A binder for this site on bacterial ribose 5-phosphate isomerase B has to find nonpolar contact on a surface crowded with charge. Exposed hydrophobic groups lie among arginines, lysines and carboxylates, so covering them risks stripping water from a charged neighbor without offering it a new partner.

Target sequence: MIIALGTDHSGFALKSELTEYMESIGIRIIDHGAYTPERIDFPDIARLVCESVRKGEADRGMMLCGSGLGACIAANKIPGIRAAVCHDVYSAHQGVEHDDVNVLCLGGKIIGPWHAKDIISAFVNAKFSTDTYFRQRLQKLDQLELDYAREWVRRNDVP

Starting binder, a three-helix minibinder: SEKARMLIYIALLTAFRYKRGWASAEEVRADLDEARRAFAANGVEDDYAEQVEQAEEILRSSR

The two are predicted to dock like this:
Amino acid sequence: MIIALGTDHSGFALKSELTEYMESIGIRIIDHGAYTPERIDFPDIARLVCESVRKGEADRGMMLCGSGLGACIAANKIPGIRAAVCHDVYSAHQGVEHDDVNVLCLGGKIIGPWHAKDIISAFVNAKFSTDTYFRQRLQKLDQLELDYAREWVRRNDVP
Amino acid sequence: SEKARMLIYIALLTAFRYKRGWASAEEVRADLDEARRAFAANGVEDDYAEQVEQAEEILRSSR
Repeated sequence: MIIALGTDHSGFALKSELTEYMESIGIRIIDHGAYTPERIDFPDIARLVCESVRKGEADRGMMLCGSGLGACIAANKIPGIRAAVCHDVYSAHQGVEHDDVNVLCLGGKIIGPWHAKDIISAFVNAKFSTDTYFRQRLQKLDQLELDYAREWVRRNDVP
Repeated sequence: SEKARMLIYIALLTAFRYKRGWASAEEVRADLDEARRAFAANGVEDDYAEQVEQAEEILRSSR
């Protein structure tokens, strides 16, 4: 499995240890930075990580920041991305299994490296369910996004 | 133009739906053609060339 990895300055401290862990379990990393603890804007990191995922260069993405929330919001604005903040093992594998989550967001101010490793293991080992129930729900989710994007165009297409 | 940007966003969403079997290649091309017309009308074809290529690549790689 190939993971596109990105962090802002608040998530930087976890990067080295989590990268080492992922490599130790056979994960290949595409590292999009940050490369220093200096401030960097999380939307710029989200763009790089999510671009690798939606182009198929990486199988999934991972973002490390202070809480994971801003990264998750930014990632979910990018077509083809389903990002989730997961600070427990259950949500990490359920998000993949039921909602086809392809970008994991973690908060370095919320969890330590031991818990993060368990969450990562659950995330990378999970697969989207073949049950038509979850596939049909995901189709409704994608339709929701499309409907509101088309509504925006209609409302802003004033003669 | 925000309309042009939103139209290419829609085309990319439809392309990802196509990849899952929820949309047809024709639907992707229709949305992409609408986006291209907006690009031409606003002189911004170069600004969105990468997103157009992403949608085209999805069409090629899925079939």

All structures and binding effects described here are predicted by a model, and none is an experimental observation.

Each mutant is compared with the baseline, the best design so far. Mutations are always in the binder, which ends at residue 63, so higher numbers belong to the target.

## Mutant 1: the middle of helix 1

I10L/L13F/R20H comes out far behind in the prediction. In the starting design, the binder's Ile10 lies against Ala149 and Arg150, Leu13 against Pro79, Glu145 and Leu146, and Arg20 pairs with Asp100. The mutant has no reliable docked arrangement, so its contacts cannot be read. Reshaping two packed side chains while shortening a charged one may ask too much of this face.

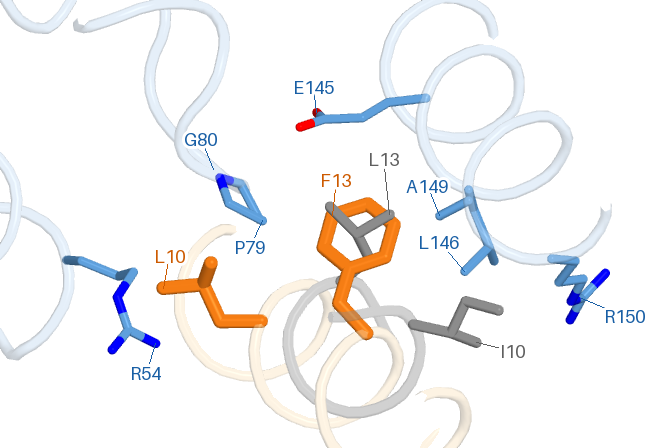
L13F and I10L near target Pro79, Leu146, Ala149 and Arg150, with old side chains gray, new ones orange and target residues blue. Throughout, dashed lines are the polar contacts of just the one model drawn; the description keeps to bonds found in a majority of the models.

## Mutant 2: polar side chains on helix 1

Y9H/R17N is predicted to strengthen binding and becomes the baseline. The binder's His9 keeps the tyrosine's contact with Pro79 and hydrogen bond to Glu145, but no longer packs against Glu145 or Ala149. Asn17 gives up the arginine's hydrogen bond to Gln143 and only grazes Asp142 and Leu146, while Thr14 gains a hydrogen bond to Arg150. Smaller side chains may let the helix seat better, though this mutant cannot separate their effects.

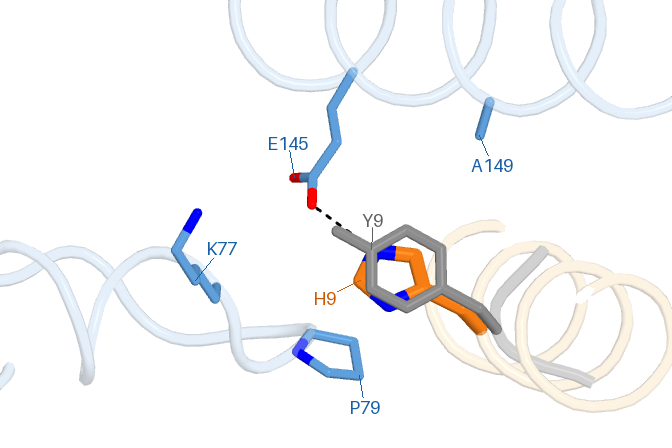
Y9H beside target Lys77, Pro79, Glu145 and Ala149.

## Mutant 3: the amino-terminal end and helix 2

E2M/L7S/E34D leaves predicted binding essentially unchanged, and the baseline stays. The binder's Met2 rests on Trp152 as the glutamate did, Ser7 loses most of the leucine's contact with Val153, and residue 34 has no stable partner in either form. The packing at position 7 appears dispensable in this combination.

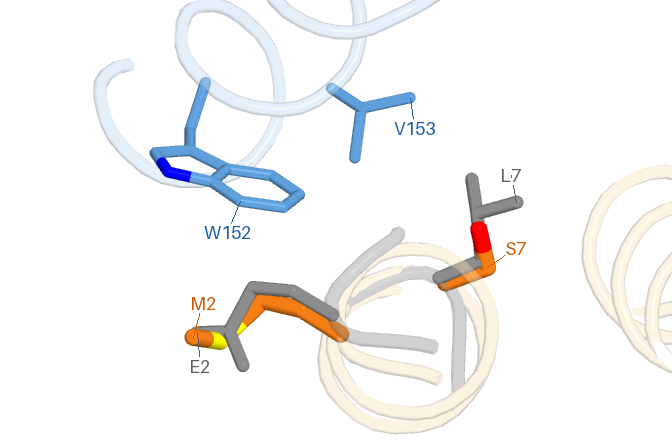
E2M and L7S beside target Trp152 and Val153.

## Mutant 4: a charge at position 13

E2L/L13K/F16V is predicted to destabilize the complex and is set aside. The binder's Lys13 retains the leucine's neighbors and adds salt bridges to Asp142 and Glu145. Val16, however, no longer reaches the target's Arg54, and binder Arg20 trades Asp100 for Asp142. Leu2 still lies on Trp152. The new ion pairs may not repay the cost of dehydrating their charges and disturbing existing contacts.

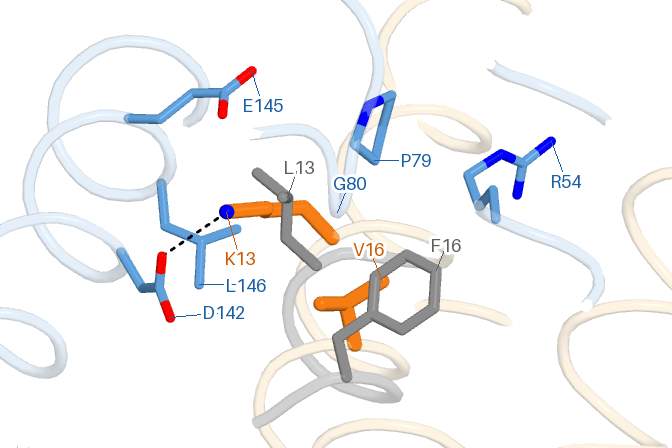
L13K and F16V with target Arg54, Pro79, Asp142, Glu145 and Leu146.

## Mutant 5: smaller side chains

For L13A/F16L/D31N the prediction hardly moves, so the baseline is kept. The binder's Ala13 touches only Leu146, and Leu16 only Pro79. Asn31 replaces a salt bridge to Arg150 with a hydrogen bond, and Thr14 loses its bond to that arginine, but Glu34 now pairs with it. Such compensation may hide the losses, or bulk at positions 13 and 16 may simply be unnecessary.

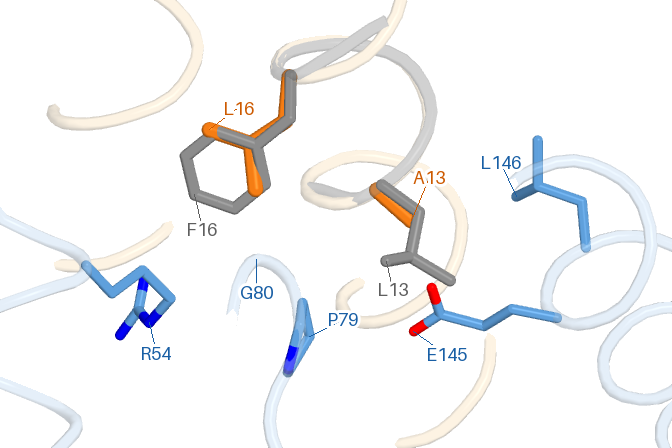
L13A and F16L with target Arg54, Pro79, Gly80 and Leu146.

## Mutant 6: helix 3

Q54H is computed to be favorable and is carried forward. The binder's glutamine hydrogen-bonded to the target's Arg54, including its backbone. The histidine loses the backbone bond, keeps a hydrogen bond to that arginine and leans on target Lys55. Binder Leu12 now packs against the arginine too, and binder Glu50 switches its salt bridge from the lysine to the arginine. The gain belongs to this mutation, perhaps through a better fit around both basic side chains.

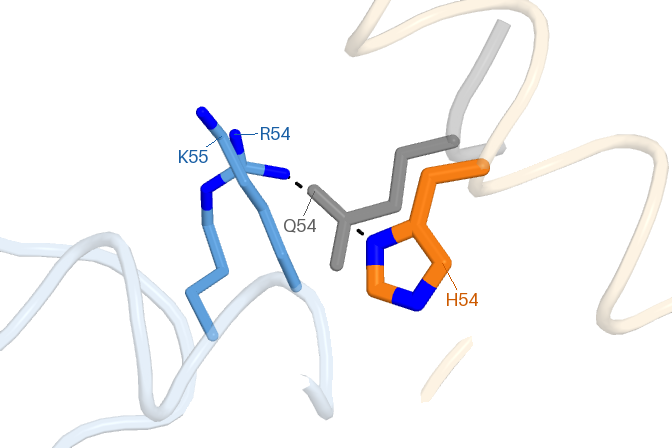
Q54H beside target Arg54 and Lys55.

## Mutant 7: positions 3, 16 and 41

K3L/F16L/A41R is predicted to weaken binding and is not retained. The binder's Leu3 touches Val153 in place of the lysine's salt bridge to Asp157, and Arg41 finds no lasting partner. Leu16 withdraws from the target's Arg54 and only brushes Pro79 and Gly80. Because F16L was tolerated in mutant 5, suspicion leans toward position 3, without proof.

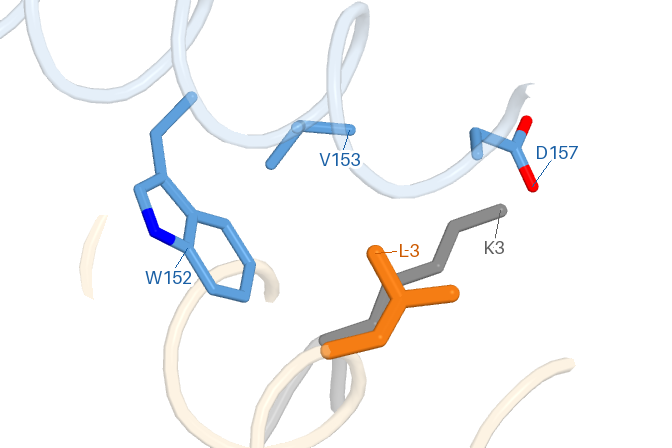
K3L near target Trp152, Val153 and Asp157.

## Mutant 8: valines and the chain end

K3V/A38V/R63Q comes out ahead in the prediction and becomes the baseline. The binder's Val3 also gives up the salt bridge, but nestles against Trp152, Asn156 and Asp157. Val38 and Gln63 make no persistent target contact, and binder Glu34 now lies near the like-charged Asp157. The compact valine at position 3 is the most visible explanation, although indirect effects of the other mutations remain possible.

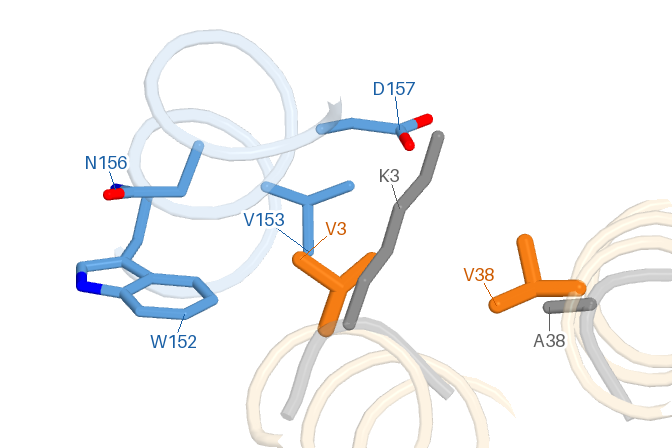
K3V and A38V, with target Trp152, Val153, Asn156 and Asp157.

## Mutant 9: helix 1 and the following loop

V3L/F16E/W22Q is computed to be strongly unfavorable and is dropped. The binder's Leu3 shifts to Val153, and Glu16 brings a carboxylate against Pro79 and Gly80, which offer no countercharge. Gln22 hydrogen-bonds to Asp142 but abandons the tryptophan's packing on Arg135 and Leu138. Binder His9 also loses its bond to Glu145, and Arg20 its links to Asp100 and the Arg135 backbone. The damage is too widespread to assign to one mutation.

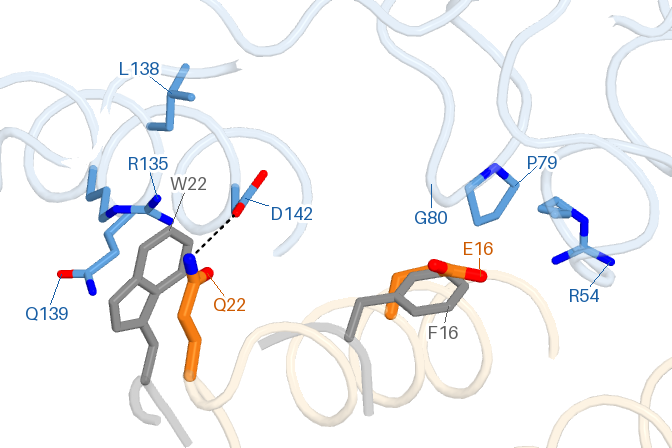
W22Q and F16E with target Pro79, Gly80, Arg135, Leu138, Gln139 and Asp142.

## Mutant 10: two glutamates

E2K/E50S is predicted to weaken binding sharply, so the baseline stands. The binder's Lys2 still lies on Trp152. Ser50 loses the glutamate's salt bridge to target Arg54 and its packing on target Lys55, while escaping the like charge of target Glu51. Losing an acid beside this basic pair is a plausible cause, though the charge reversal at position 2 may contribute.

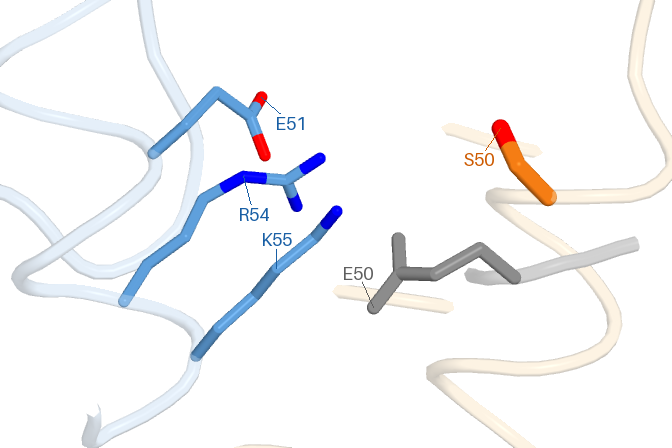
E50S near target Glu51, Arg54 and Lys55.

## Mutant 11: aromatic rings and an amide

F16Y/N17Q/W22F falls far behind in the prediction and is discarded. The binder's Tyr16 and Gln17 add hydrogen bonds to the backbones of target Arg54 and Asp142, respectively, and Phe22 keeps the tryptophan's neighbors. Elsewhere, binder His9 and Thr14 lose their hydrogen bonds, and Val3 leaves Trp152. The new contacts may come at the price of displacing the rest of helix 1.

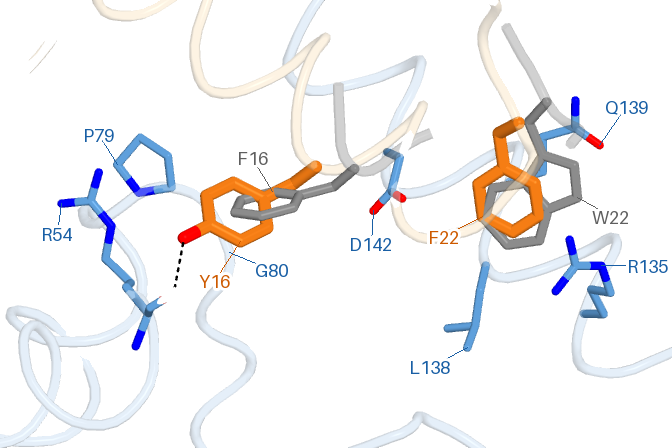
W22F and F16Y with target Arg54, Pro79, Arg135, Leu138 and Gln139.

## Mutant 12: positions 9, 14 and 22

H9Y/T14A/W22F is predicted to destabilize the complex greatly and is not adopted. The binder's Tyr9 still bonds to Glu145 and reaches Ala149, but Ala14 cannot hydrogen-bond to Arg150, and Phe22 loses Leu138. Binder Arg20 leaves Asp100 and the Arg135 backbone for Asp142 and the Gly80 backbone. Any of the three mutations could contribute.

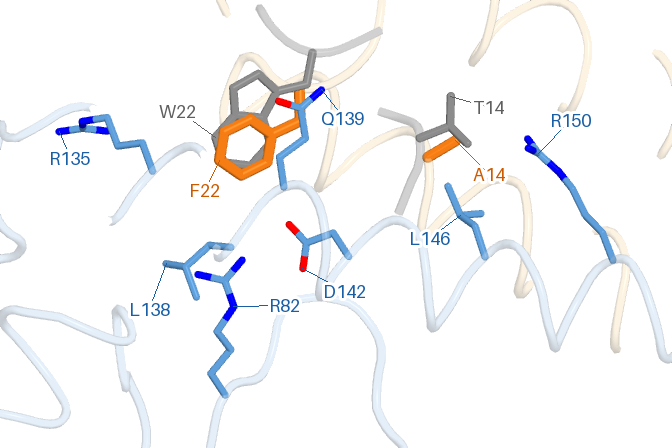
W22F and T14A with target Arg135, Leu138, Gln139, Leu146 and Arg150.

## Mutant 13: a proline in helix 1

E2D/V3S/L13P is computed to be highly unfavorable, and the baseline remains. No trustworthy bound arrangement emerges. Proline lacks the backbone NH that a helix needs, so binder Pro13 probably distorts the main binding helix. The shorter, polar Asp2 and Ser3 would also offer less nonpolar surface to Trp152.

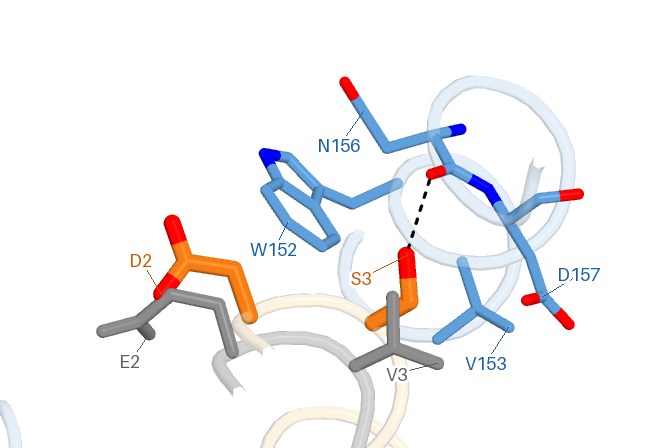
V3S and E2D near target Trp152, Val153, Asn156 and Asp157.

## Mutant 14: position 9 alone

H9Y by itself comes out far behind in the prediction, so histidine stays. The binder's tyrosine keeps Pro79 and the hydrogen bond to Glu145 and even adds Ala149. Yet binder Thr14 loses its bond to Arg150, and binder Glu50 moves its salt bridge from target Arg54 to target Lys55. The longer ring may shift the helix, which would fit the appearance of the Thr14 bond when histidine arrived in mutant 2.

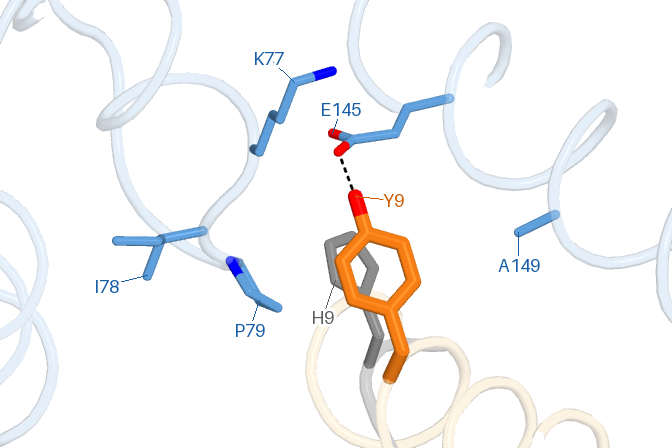
H9Y beside target Lys77, Ile78, Pro79, Glu145 and Ala149.

## Mutant 15: all three helices

F16L/A41R/H54N is predicted to stabilize the complex and becomes the baseline. The binder's Leu16 only skims Pro79 and Gly80, while Arg41 forms a salt bridge to Asp157. Binder Asn54 keeps a hydrogen bond to target Arg54 without the histidine's packing, and binder Glu50 pairs with target Lys55. On helix 1, Leu13 leaves Pro79 and joins Asn17 against Asp142.

F16L and A41R also appeared in mutant 7, where Arg41 had no partner. Their value seems to depend on context, including the residues at binder positions 3 and 54.

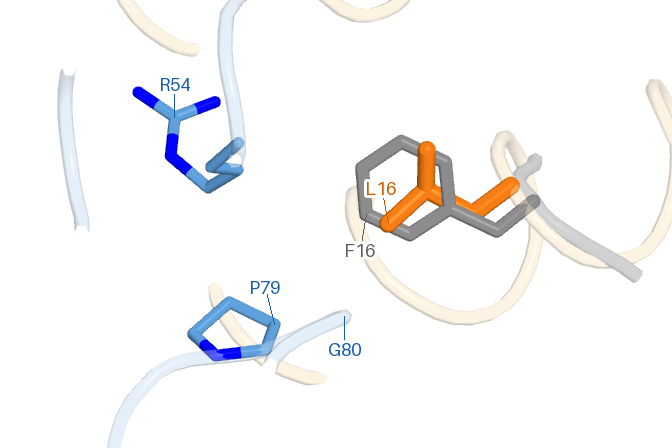
F16L near target Arg54, Pro79 and Gly80.

## Mutant 16: relocating an arginine

V3R/H9Y/R41A is predicted to weaken binding greatly and is set aside. The binder's Arg3 takes over the salt bridge to Asp157 that Ala41 cannot make, but loses the valine's contact with Asn156. Tyr9 again reaches Ala149, while binder Leu13 and Asn17 leave Asp142. H9Y alone was very costly, so this result says little about the better place for the arginine.

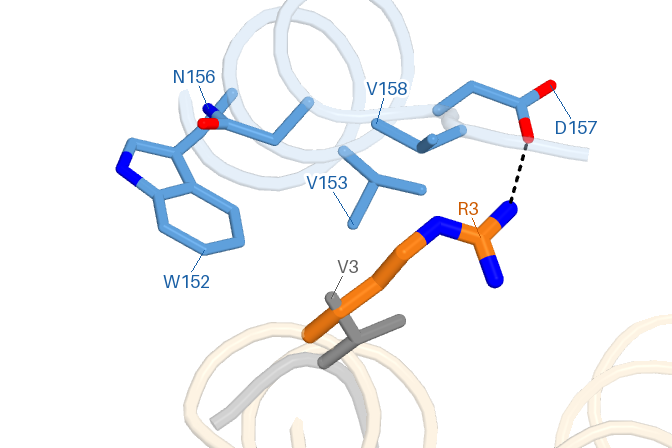
V3R beside target Trp152, Asn156 and Asp157.

## Mutant 17: position 2 alone

E2L makes no appreciable difference to predicted binding, and the glutamate is kept. Either side chain lies on the target's Trp152, and no other contact changes. This edge position apparently needs neither the negative charge nor more hydrophobicity.

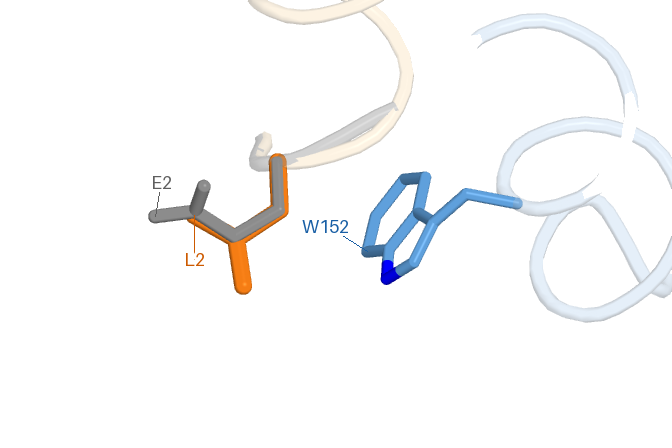
E2L against target Trp152.

## Mutant 18: around the target's Arg150

I10V/D31E/E34P is computed to be markedly unfavorable and is not carried forward. The binder's Val10 still touches Leu146, Ala149 and Arg150, and Glu31 preserves the salt bridge to Arg150. Pro34 removes a like charge near Asp157 but probably disrupts helix 2. Binder Thr14 and Arg20 lose their hydrogen bonds to Arg150 and the Arg135 backbone, consistent with a distorted scaffold, though the proline is not tested alone.

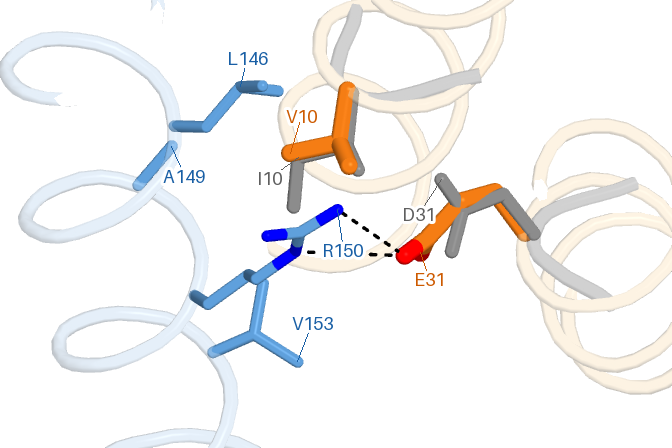
I10V and D31E with target Leu146, Ala149, Arg150 and Val153.

## What the target asks of a binder

The best design is mutant 15, which carries K3V/Y9H/F16L/R17N/A38V/A41R/Q54N/R63Q. It comes out far ahead of the start in the prediction, with a confidently modelled interface.

Final sequence: SEVARMLIHIALLTALNYKRGWASAEEVRADLDEARRVFARNGVEDDYAEQVENAEEILRSSQ

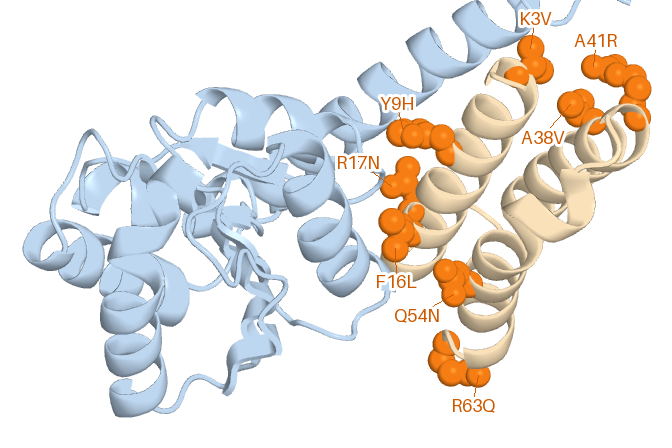
The final complex, with the target pale blue, the binder pale orange and side chains that differ from the start as orange spheres.

The predictions favor an unbroken first helix laid along the target's surface from Asp142 to Val153. Compact nonpolar binder side chains supply the packing: Val3 at Trp152 and Asn156, Met6 and Ile10 around Ala149, Leu12 at Pro79, and Leu13 at Leu146. The clearest preference is for histidine over tyrosine at binder position 9, beside Pro79 and Glu145. In the loop, binder Trp22 covers Arg135, Leu138 and Gln139, and every mutant replacing it fares poorly, though always with other mutations present.

Around this packing, the favored design gives the target's charges polar partners. Binder Thr14 and Asp31 meet Arg150, Arg20 meets Asp100, and Arg41 meets Asp157. On helix 3, an acid at position 50 and a neutral hydrogen-bonding residue at position 54 face the target's Arg54 and Lys55. Binder position 2 accepts leucine, and positions 7 and 16 tolerate smaller side chains in some combinations.

The predictions argue against tyrosine at position 9 and, less directly, against helical prolines, leucine at position 3, charges at positions 13 and 16, and removal of the acid at position 50. An added hydrogen bond or salt bridge is no assurance of stronger predicted binding when it unsettles the contacts already in place.